# A nanobody against a Flavobacteriales DUF6438 protein

The surface covered by this nanobody was a patch of strands and neighbouring loops on a DUF6438 domain-containing protein from a Flavobacteriales bacterium.

Target sequence: MKKFLPLMVVVALAAISCKSTKETATANSNSATENVVLAELQMLATINRTACYGQCPMYKATFFDNGEVEYIGRRFVENIGTYKALISSEEVLKIKEKVKEYDYFSLDTLYPTPIADFPSCITEVNLNGVYKKVIDRRSPPDNLKYFEKFLDSMLENRAWEKVSDNTNYYKKTQ

Starting nanobody: DVQLVESGGGLVQPGGSLRLSCAASESISRFDIMAWYRQGPGEQRELVAVIFDSGDTYYADSVKGRFTISRDNAKNMVYLLMSNLRPEDTAVYYCNRDFEPPWGQGTQVTVSS

Backbone model:
């Protein structure tokens, strides 16, 4: 199997295969990999811009540790549907550097507004086993604003490959 | 889409109390927040209270100390207990998840002598 790829795979971790002899080892993909999972494709950061009263761009981008980026454009964006692209390992490291530079983990979880029809800019970061989500409704501190702008800049000028017409990124079954 | 249905509104005298309820068609434990908004005549819809998946809460200054948001994940219900009501609290009250549409029909609260 392709357990060698760095993305991988090796992958282990995790939860492993305590399973003794899988007689039908050829079946393979079964949790053989059963364990790990993980996790190879670990989410590093997301940015999600949501609906407003007007024509606000609506999309969610997910940056993975392996350099894969998933973009789901829902409305008022050029790319509608699910797309994928790759960023370099240096760009992945830059995201990690910006998380630290902008002191993301010290932010509040919500920057509110009394006004209902403002869009949210929701970011998530998962770094070194620590997870945080920040909901920016209005008047974020400068470091959050700069982090959001940085993540958006990482979506520009990419060779996006369309994967499907699916625009649903509001997962309810998590 | 998640359906949110508000109830519990009515006519109440100043100083009175009401408890609003919001029934969700799906598990509310999956949302980042549940919130109450209100809209008075000719006004924009405005935030009243938020409850996070952590259990933490946030209140608009105009209602702090008088309103309490709570939730019951097992029943998929969110509540707004309103105490010491004032005429300025007269509005249609809306339940919301994650600060996003869609909006329900709301429930009317009228505070009048």

Residues are numbered sequentially along each chain, without an antibody numbering scheme. All structures and effects on binding described here were computed, and none was measured in a laboratory.

On the target, the strands presented Lys133 and Ile135, while the loops supplied Leu110, Pro112, Pro114, Ala116, Arg137 and Tyr170. The nanobody met them with its three binding loops, CDR1 to CDR3, and part of its framework. Each mutant was compared with the parent, meaning the best design up to that point.

## 1. D32T

With D32T, predicted affinity was far lower. In the parent, CDR1 residue Asp32 lay against the target's Lys133 and formed a salt bridge with it. Threonine can make hydrogen bonds but has no charge, and the mutant could not be placed reliably on the target. Losing the ion pair was a plausible cause.

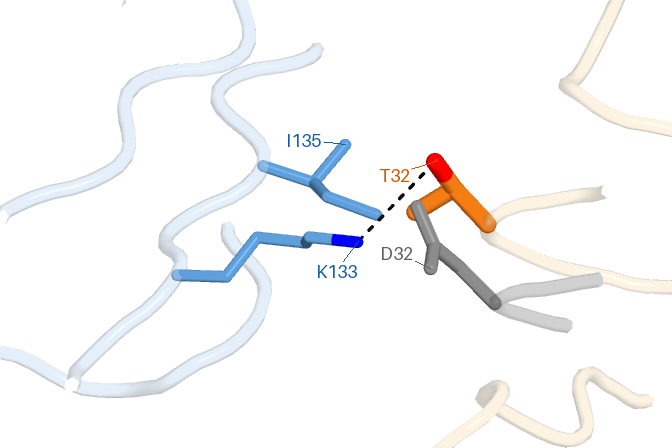
D32T near Lys133 and Ile135, with the old side chain in gray, the new one in orange and target residues in blue. The close-ups each come from a single predicted structure, whose polar contacts are dashed; the text counts only contacts that most of the models share.

## 2. D32S+F52Y

D32S+F52Y gave a much poorer predicted binder. Serine removed the charge facing the target's Lys133, while tyrosine added a hydroxyl to the CDR2 ring that had rested on the target's Leu110. No dependable binding mode emerged, and the effects of the replacements could not be separated.

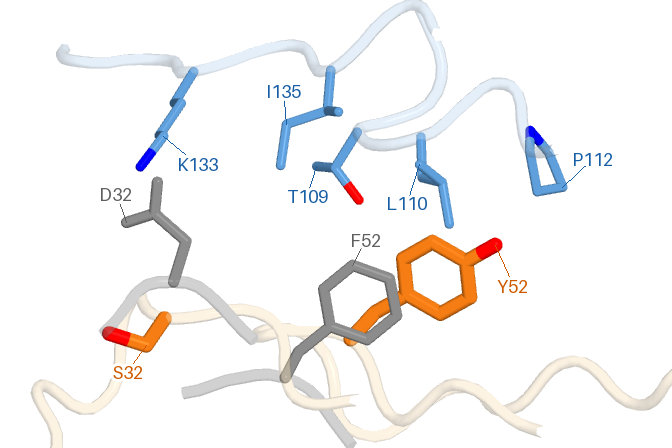
D32S+F52Y with target residues Leu110, Pro112 and Lys133.

## 3. D32E+F52K

Predicted affinity decreased sharply with D32E+F52K. Glutamate kept the negative charge at position 32 on a longer side chain, and lysine put a positive charge where Phe52 had met the target's Leu110. The mutant's position was uncertain, so it remained unknown whether glutamate alone could serve Lys133.

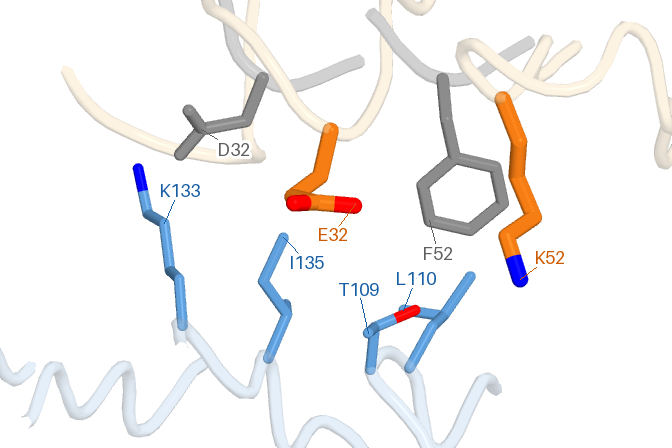
D32E+F52K with target residues Leu110 and Lys133.

## 4. F52L+F99L

The mutant F52L+F99L had far lower predicted affinity. In the parent, both rings touched the target's Leu110, and Phe99 in CDR3 also reached Ile135 and Arg137. Leucine is hydrophobic too, but it is smaller and lacks a flat face. Shape may therefore have mattered at one or both sites, though no trustworthy complex was available to show it.

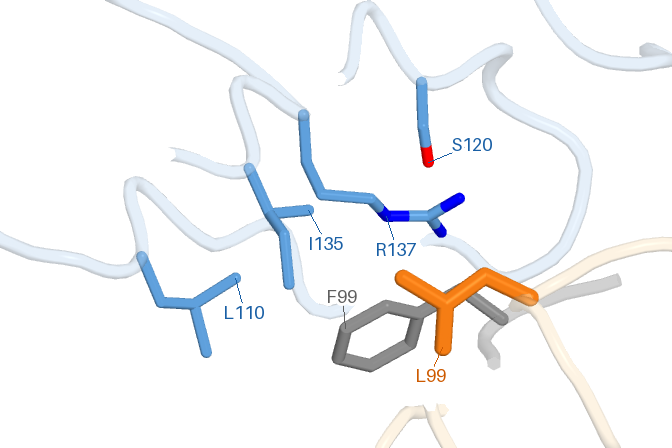
The F99L replacement with target residues Leu110, Ile135 and Arg137.

## 5. F52D+D53S

F52D+D53S was a much better predicted binder and became the parent. Asp52 still touched the target's Leu110, as the ring had. Next to it in CDR2, Asp53 had made no consistent contact, whereas Ser53 formed a hydrogen bond to the target's Thr109.

The whole nanobody also shifted. In CDR1, Phe31 now met the target's Tyr131, and Ile33 settled against Leu110 and Ile135. In exchange, framework Leu47 lost its backbone hydrogen bond to the target's Pro114, and framework Trp103 left Ala116. A smaller residue at 52 may have allowed this new seating, but neither replacement was tried alone.

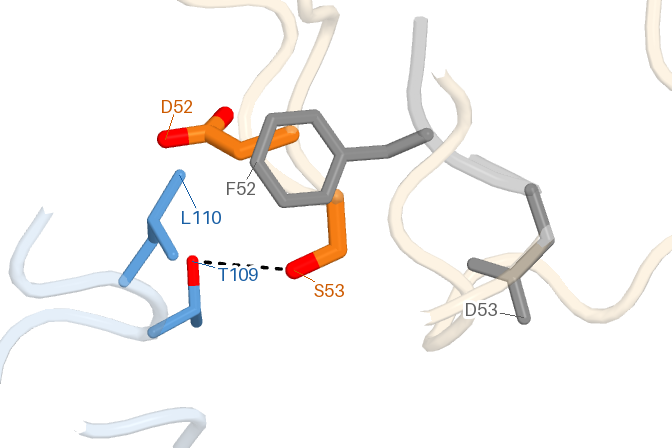
F52D+D53S with target residues Thr109 and Leu110.

## 6. I33A+S54D

For I33A+S54D, predicted affinity fell steeply, and the replacements were discarded. Alanine removed most of the side chain that had covered the target's Leu110 and Ile135. Aspartate added a charge in CDR2, where Ser54 had only grazed the target's Thr109. The model found no convincing placement, and this mutant alone could not show which change was responsible.

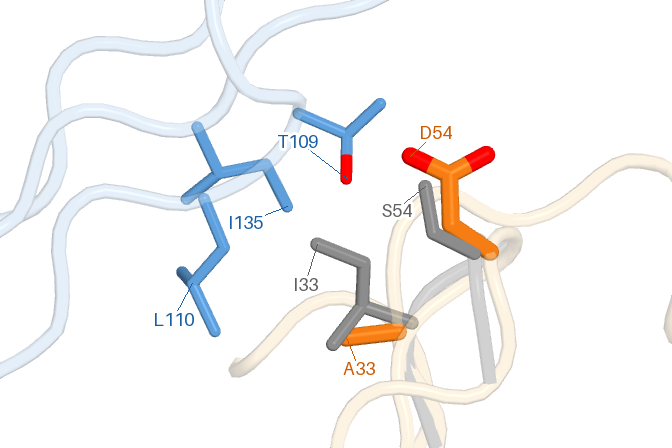
I33A+S54D laid onto the parent's pose, with target residues Thr109, Leu110 and Ile135.

## 7. F99I

F99I alone made a far poorer predicted binder. Phe99 had spanned the target's Leu110, Ile135 and Arg137, and with isoleucine there the binding mode became uncertain. A broad aromatic ring can cover aliphatic side chains and lie along an arginine, which a compact branched residue probably could not do as well.

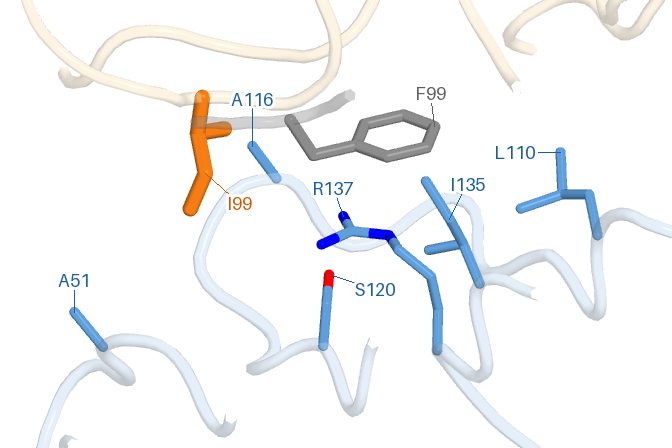
F99I laid onto the parent's pose, with target residues Leu110, Ile135 and Arg137.

## 8. S53N

Predicted affinity was much lower with S53N. Asn53 kept the hydrogen bond to the target's Thr109 and also pressed against that residue, but the nanobody's Asp52 lost contact with Leu110. The larger side chain may have held CDR2 away from the surface. Preserving the hydrogen bond was evidently not enough.

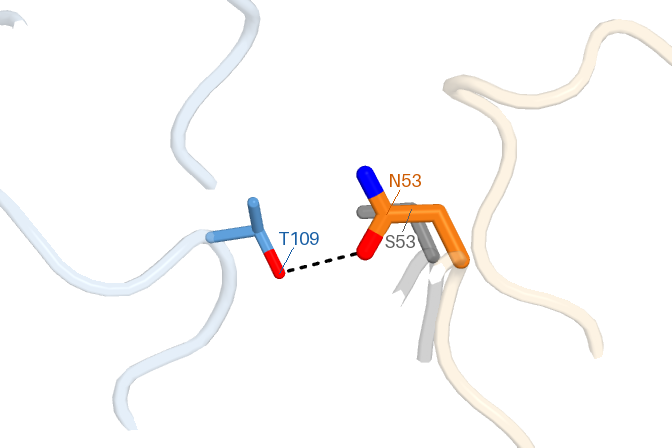
S53N beside the target's Thr109.

## 9. S54D

S54D on its own increased predicted affinity and was carried forward. Like the serine before it, Asp54 merely brushed the target's Thr109, so the contacts did not explain the gain. The result did point to I33A as the cause of the loss in mutant 6, which differed from this one only by that replacement.

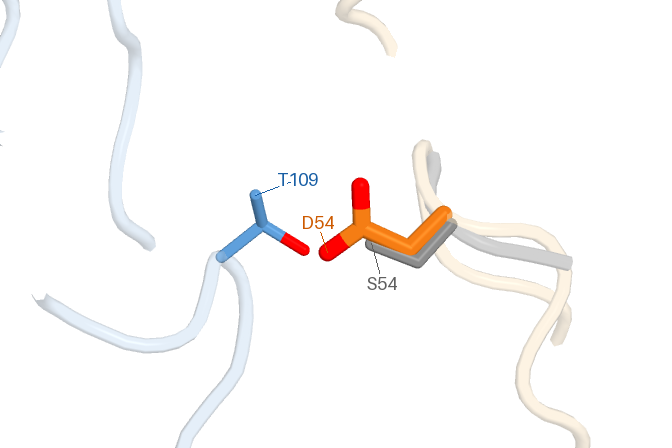
S54D beside the target's Thr109.

## 10. I33F

The replacement I33F lowered predicted affinity greatly. Ile33 had fitted against the target's Leu110 and Ile135, and the phenylalanine mutant had no well-defined position. A rigid ring may have been too bulky for this spot, close to where the nanobody's Phe99 already touched the same residues.

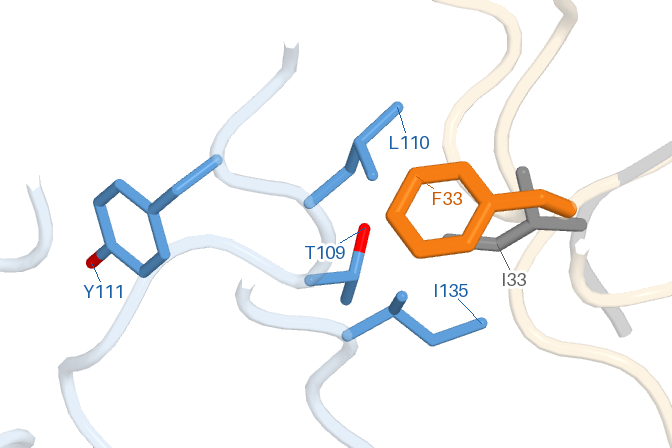
I33F laid onto the parent's pose, with target residues Leu110 and Ile135.

## 11. E26S+D98L

E26S+D98L was a much poorer predicted binder. Glu26 in CDR1 had touched the target's Thr173, while Asp98 in CDR3 had formed a salt bridge with Lys133 and rested against Ile135. Leucine could suit Ile135 but could not pair with a lysine. That offered a possible explanation, although the mutant was not placed reliably and Glu26 had changed too.

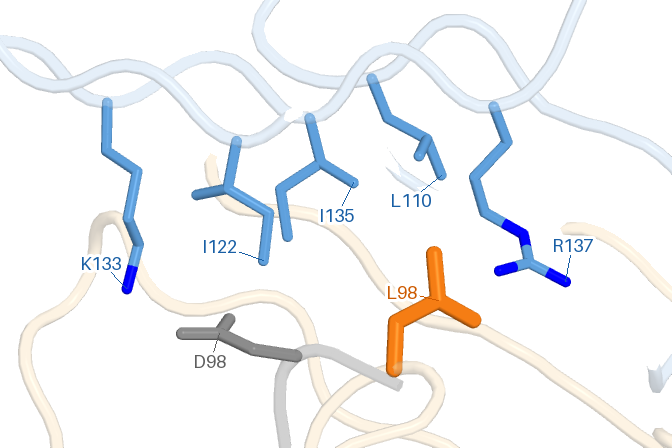
The D98L replacement laid onto the parent's pose, with target residues Lys133 and Ile135.

## 12. D52Y+F99D

With D52Y+F99D, predicted affinity decreased markedly. The nanobody adopted a different pose. Position 52 left the target's Leu110, and Tyr52 instead touched Arg74 and Asn168, with hydrogen bonds to Asn168 and the backbone of Tyr169. Asp99 gave up the ring's contacts with Leu110, Ile135 and Arg137 for a salt bridge and a backbone hydrogen bond to Lys133. These new polar interactions apparently did not make up for the arrangement that was lost.

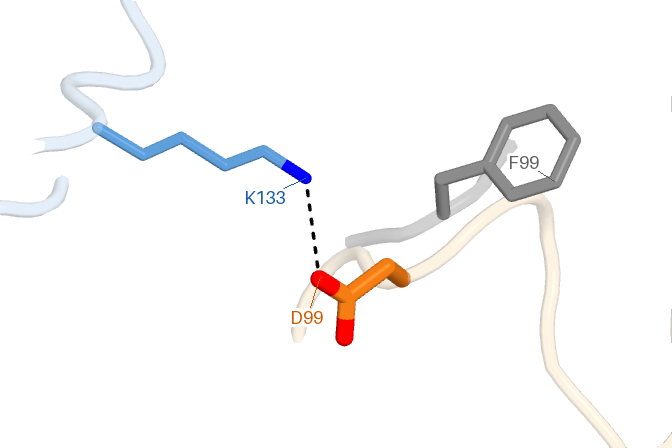
The F99D replacement near the target's Lys133, with the parent laid onto the new pose.

## 13. D32N+D52P

Predicted affinity was far lower for D32N+D52P. In this parent, Asp32 formed salt bridges with the target's Lys133 and Lys171, and asparagine kept its shape without its charge. Proline replaced the residue touching the target's Leu110 and would have constrained the CDR2 backbone. Either change could account for the lack of a credible complex.

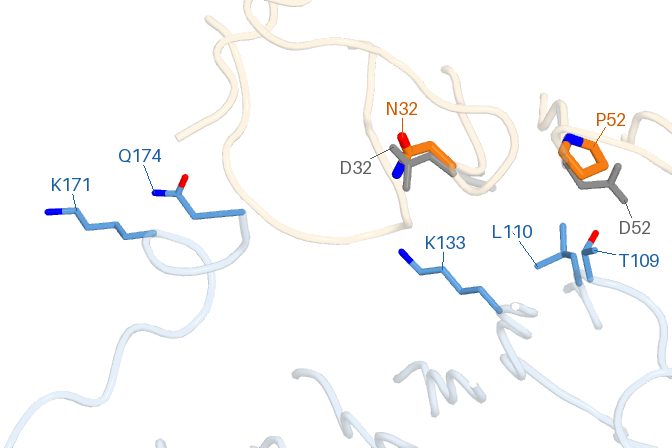
D32N+D52P with target residues Leu110, Lys133 and Lys171.

## 14. F31L+S53Q

Combining F31L+S53Q produced a much poorer predicted binder, whose placement was uncertain. Leucine removed the ring that had met the target's Tyr131. Glutamine put a long side chain where serine had bonded to the target's Thr109. The loss was consistent with a preference for a small residue at 53, but F31L may have contributed.

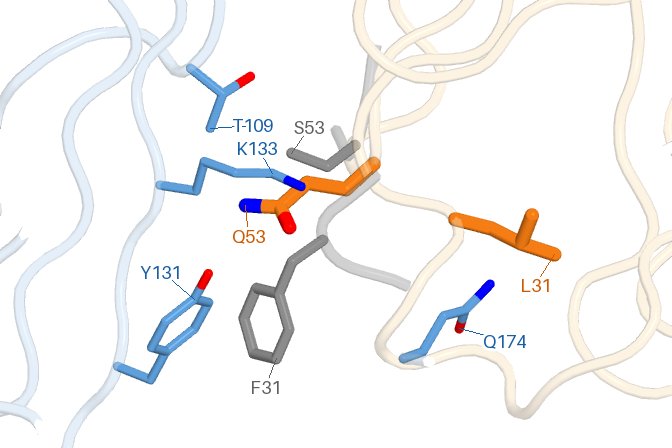
F31L+S53Q laid onto the parent's pose, with target residues Thr109 and Tyr131.

## 15. F31Y+I33A

F31Y+I33A had higher predicted affinity and became the new parent. Tyr31 kept the contact with the target's Tyr131, also lay against Lys133, and made a backbone hydrogen bond with that lysine. Ala33 lost Leu110 and only skimmed Ile135. Meanwhile, the nanobody's Asp54 gained a hydrogen bond to the target's Thr109.

This design differed from mutant 6 only by F31Y, so the tyrosine appeared to make Ala33 acceptable, perhaps by anchoring CDR1 along the target's strand. Whether alanine itself helped was unknown, since F31Y was never tried with Ile33.

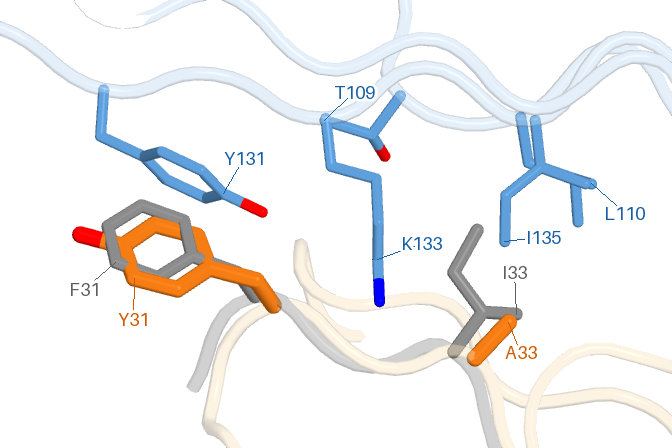
F31Y+I33A with target residues Leu110, Tyr131, Lys133 and Ile135.

## 16. S53L+E100T

A large decrease in predicted affinity followed S53L+E100T. Leu53 touched the target's Thr109 but had no hydroxyl to bond with it. In CDR3, Glu100 had made a hydrogen bond to the target's Asn48 and touched Thr50, Ile122 and Tyr170. The shorter Thr100 reached only Thr50 and Tyr170. Both sites lost a hydrogen bond, and either could have mattered.

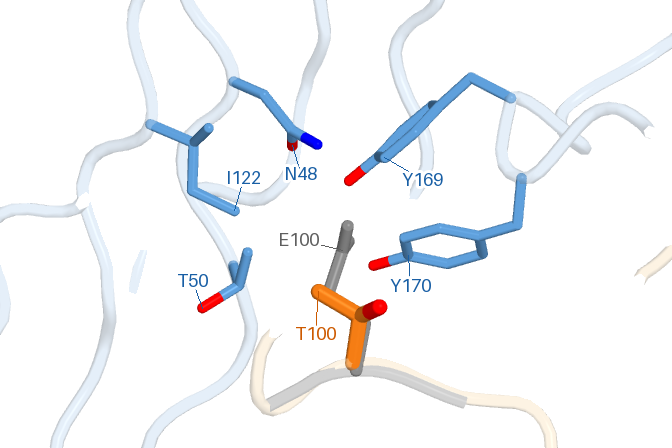
The E100T replacement with target residues Asn48, Thr50, Ile122 and Tyr170.

## 17. D32N+D98Y

D32N+D98Y left predicted affinity far below the parent's. Asp32 and Asp98 had both formed salt bridges with the target's Lys133, and Asp98 had also touched Ile135. The replacements removed both charges and added a bulky ring. No reliable binding mode was found, plausibly because the lysine had lost its acidic partners.

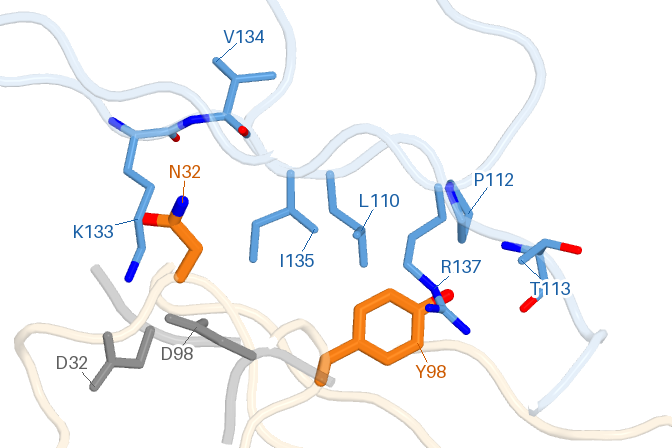
D32N+D98Y laid onto the parent's pose, with target residues Lys133 and Ile135.

## What the target wants

The best design was mutant 15, which carried F31Y+I33A+F52D+D53S+S54D. Its predicted affinity was far higher than that of the starting nanobody, and its interface was modelled with confidence.

Final nanobody: DVQLVESGGGLVQPGGSLRLSCAASESISRYDAMAWYRQGPGEQRELVAVIDSDGDTYYADSVKGRFTISRDNAKNMVYLLMSNLRPEDTAVYYCNRDFEPPWGQGTQVTVSS

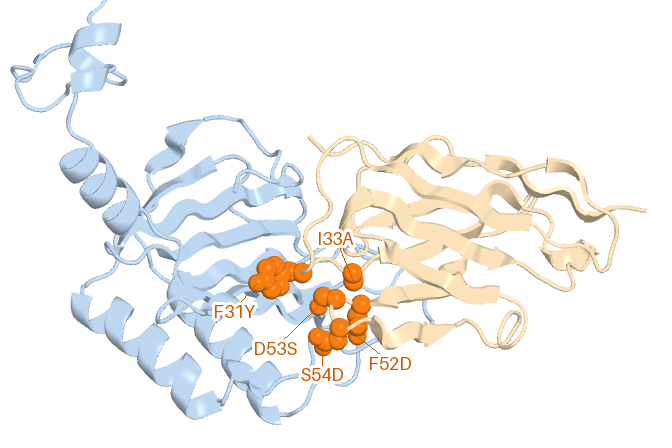
The final complex, with the target in pale blue, the nanobody in pale orange and side chains that differ from the start as orange spheres.

The predictions favored acidic partners for the target's Lys133, supplied by Asp32 and Asp98, with Tyr31 lying along Lys133 and Tyr131. Every mutant that altered either aspartate fared much worse, though only D32T was tested alone. Over the target's Leu110, Ile135 and Arg137, they favored the aromatic ring of Phe99.

In CDR2, the preferred residues were short and polar: Asp52 beside Leu110, and Ser53 and Asp54 bonded to Thr109. Glu100 provided a long polar reach to the target's Asn48, although its value was never isolated. Tyr37 and Leu47 against the target's Ala116, Tyr58 against Leu110 and Pro112, and Pro101 against Tyr170 also lined the interface but were never varied.

The predictions argued against neutralizing the charges around Lys133, giving up the ring at 99, enlarging residue 53 or placing a ring at 33. Alanine at 33 fared well only together with Tyr31.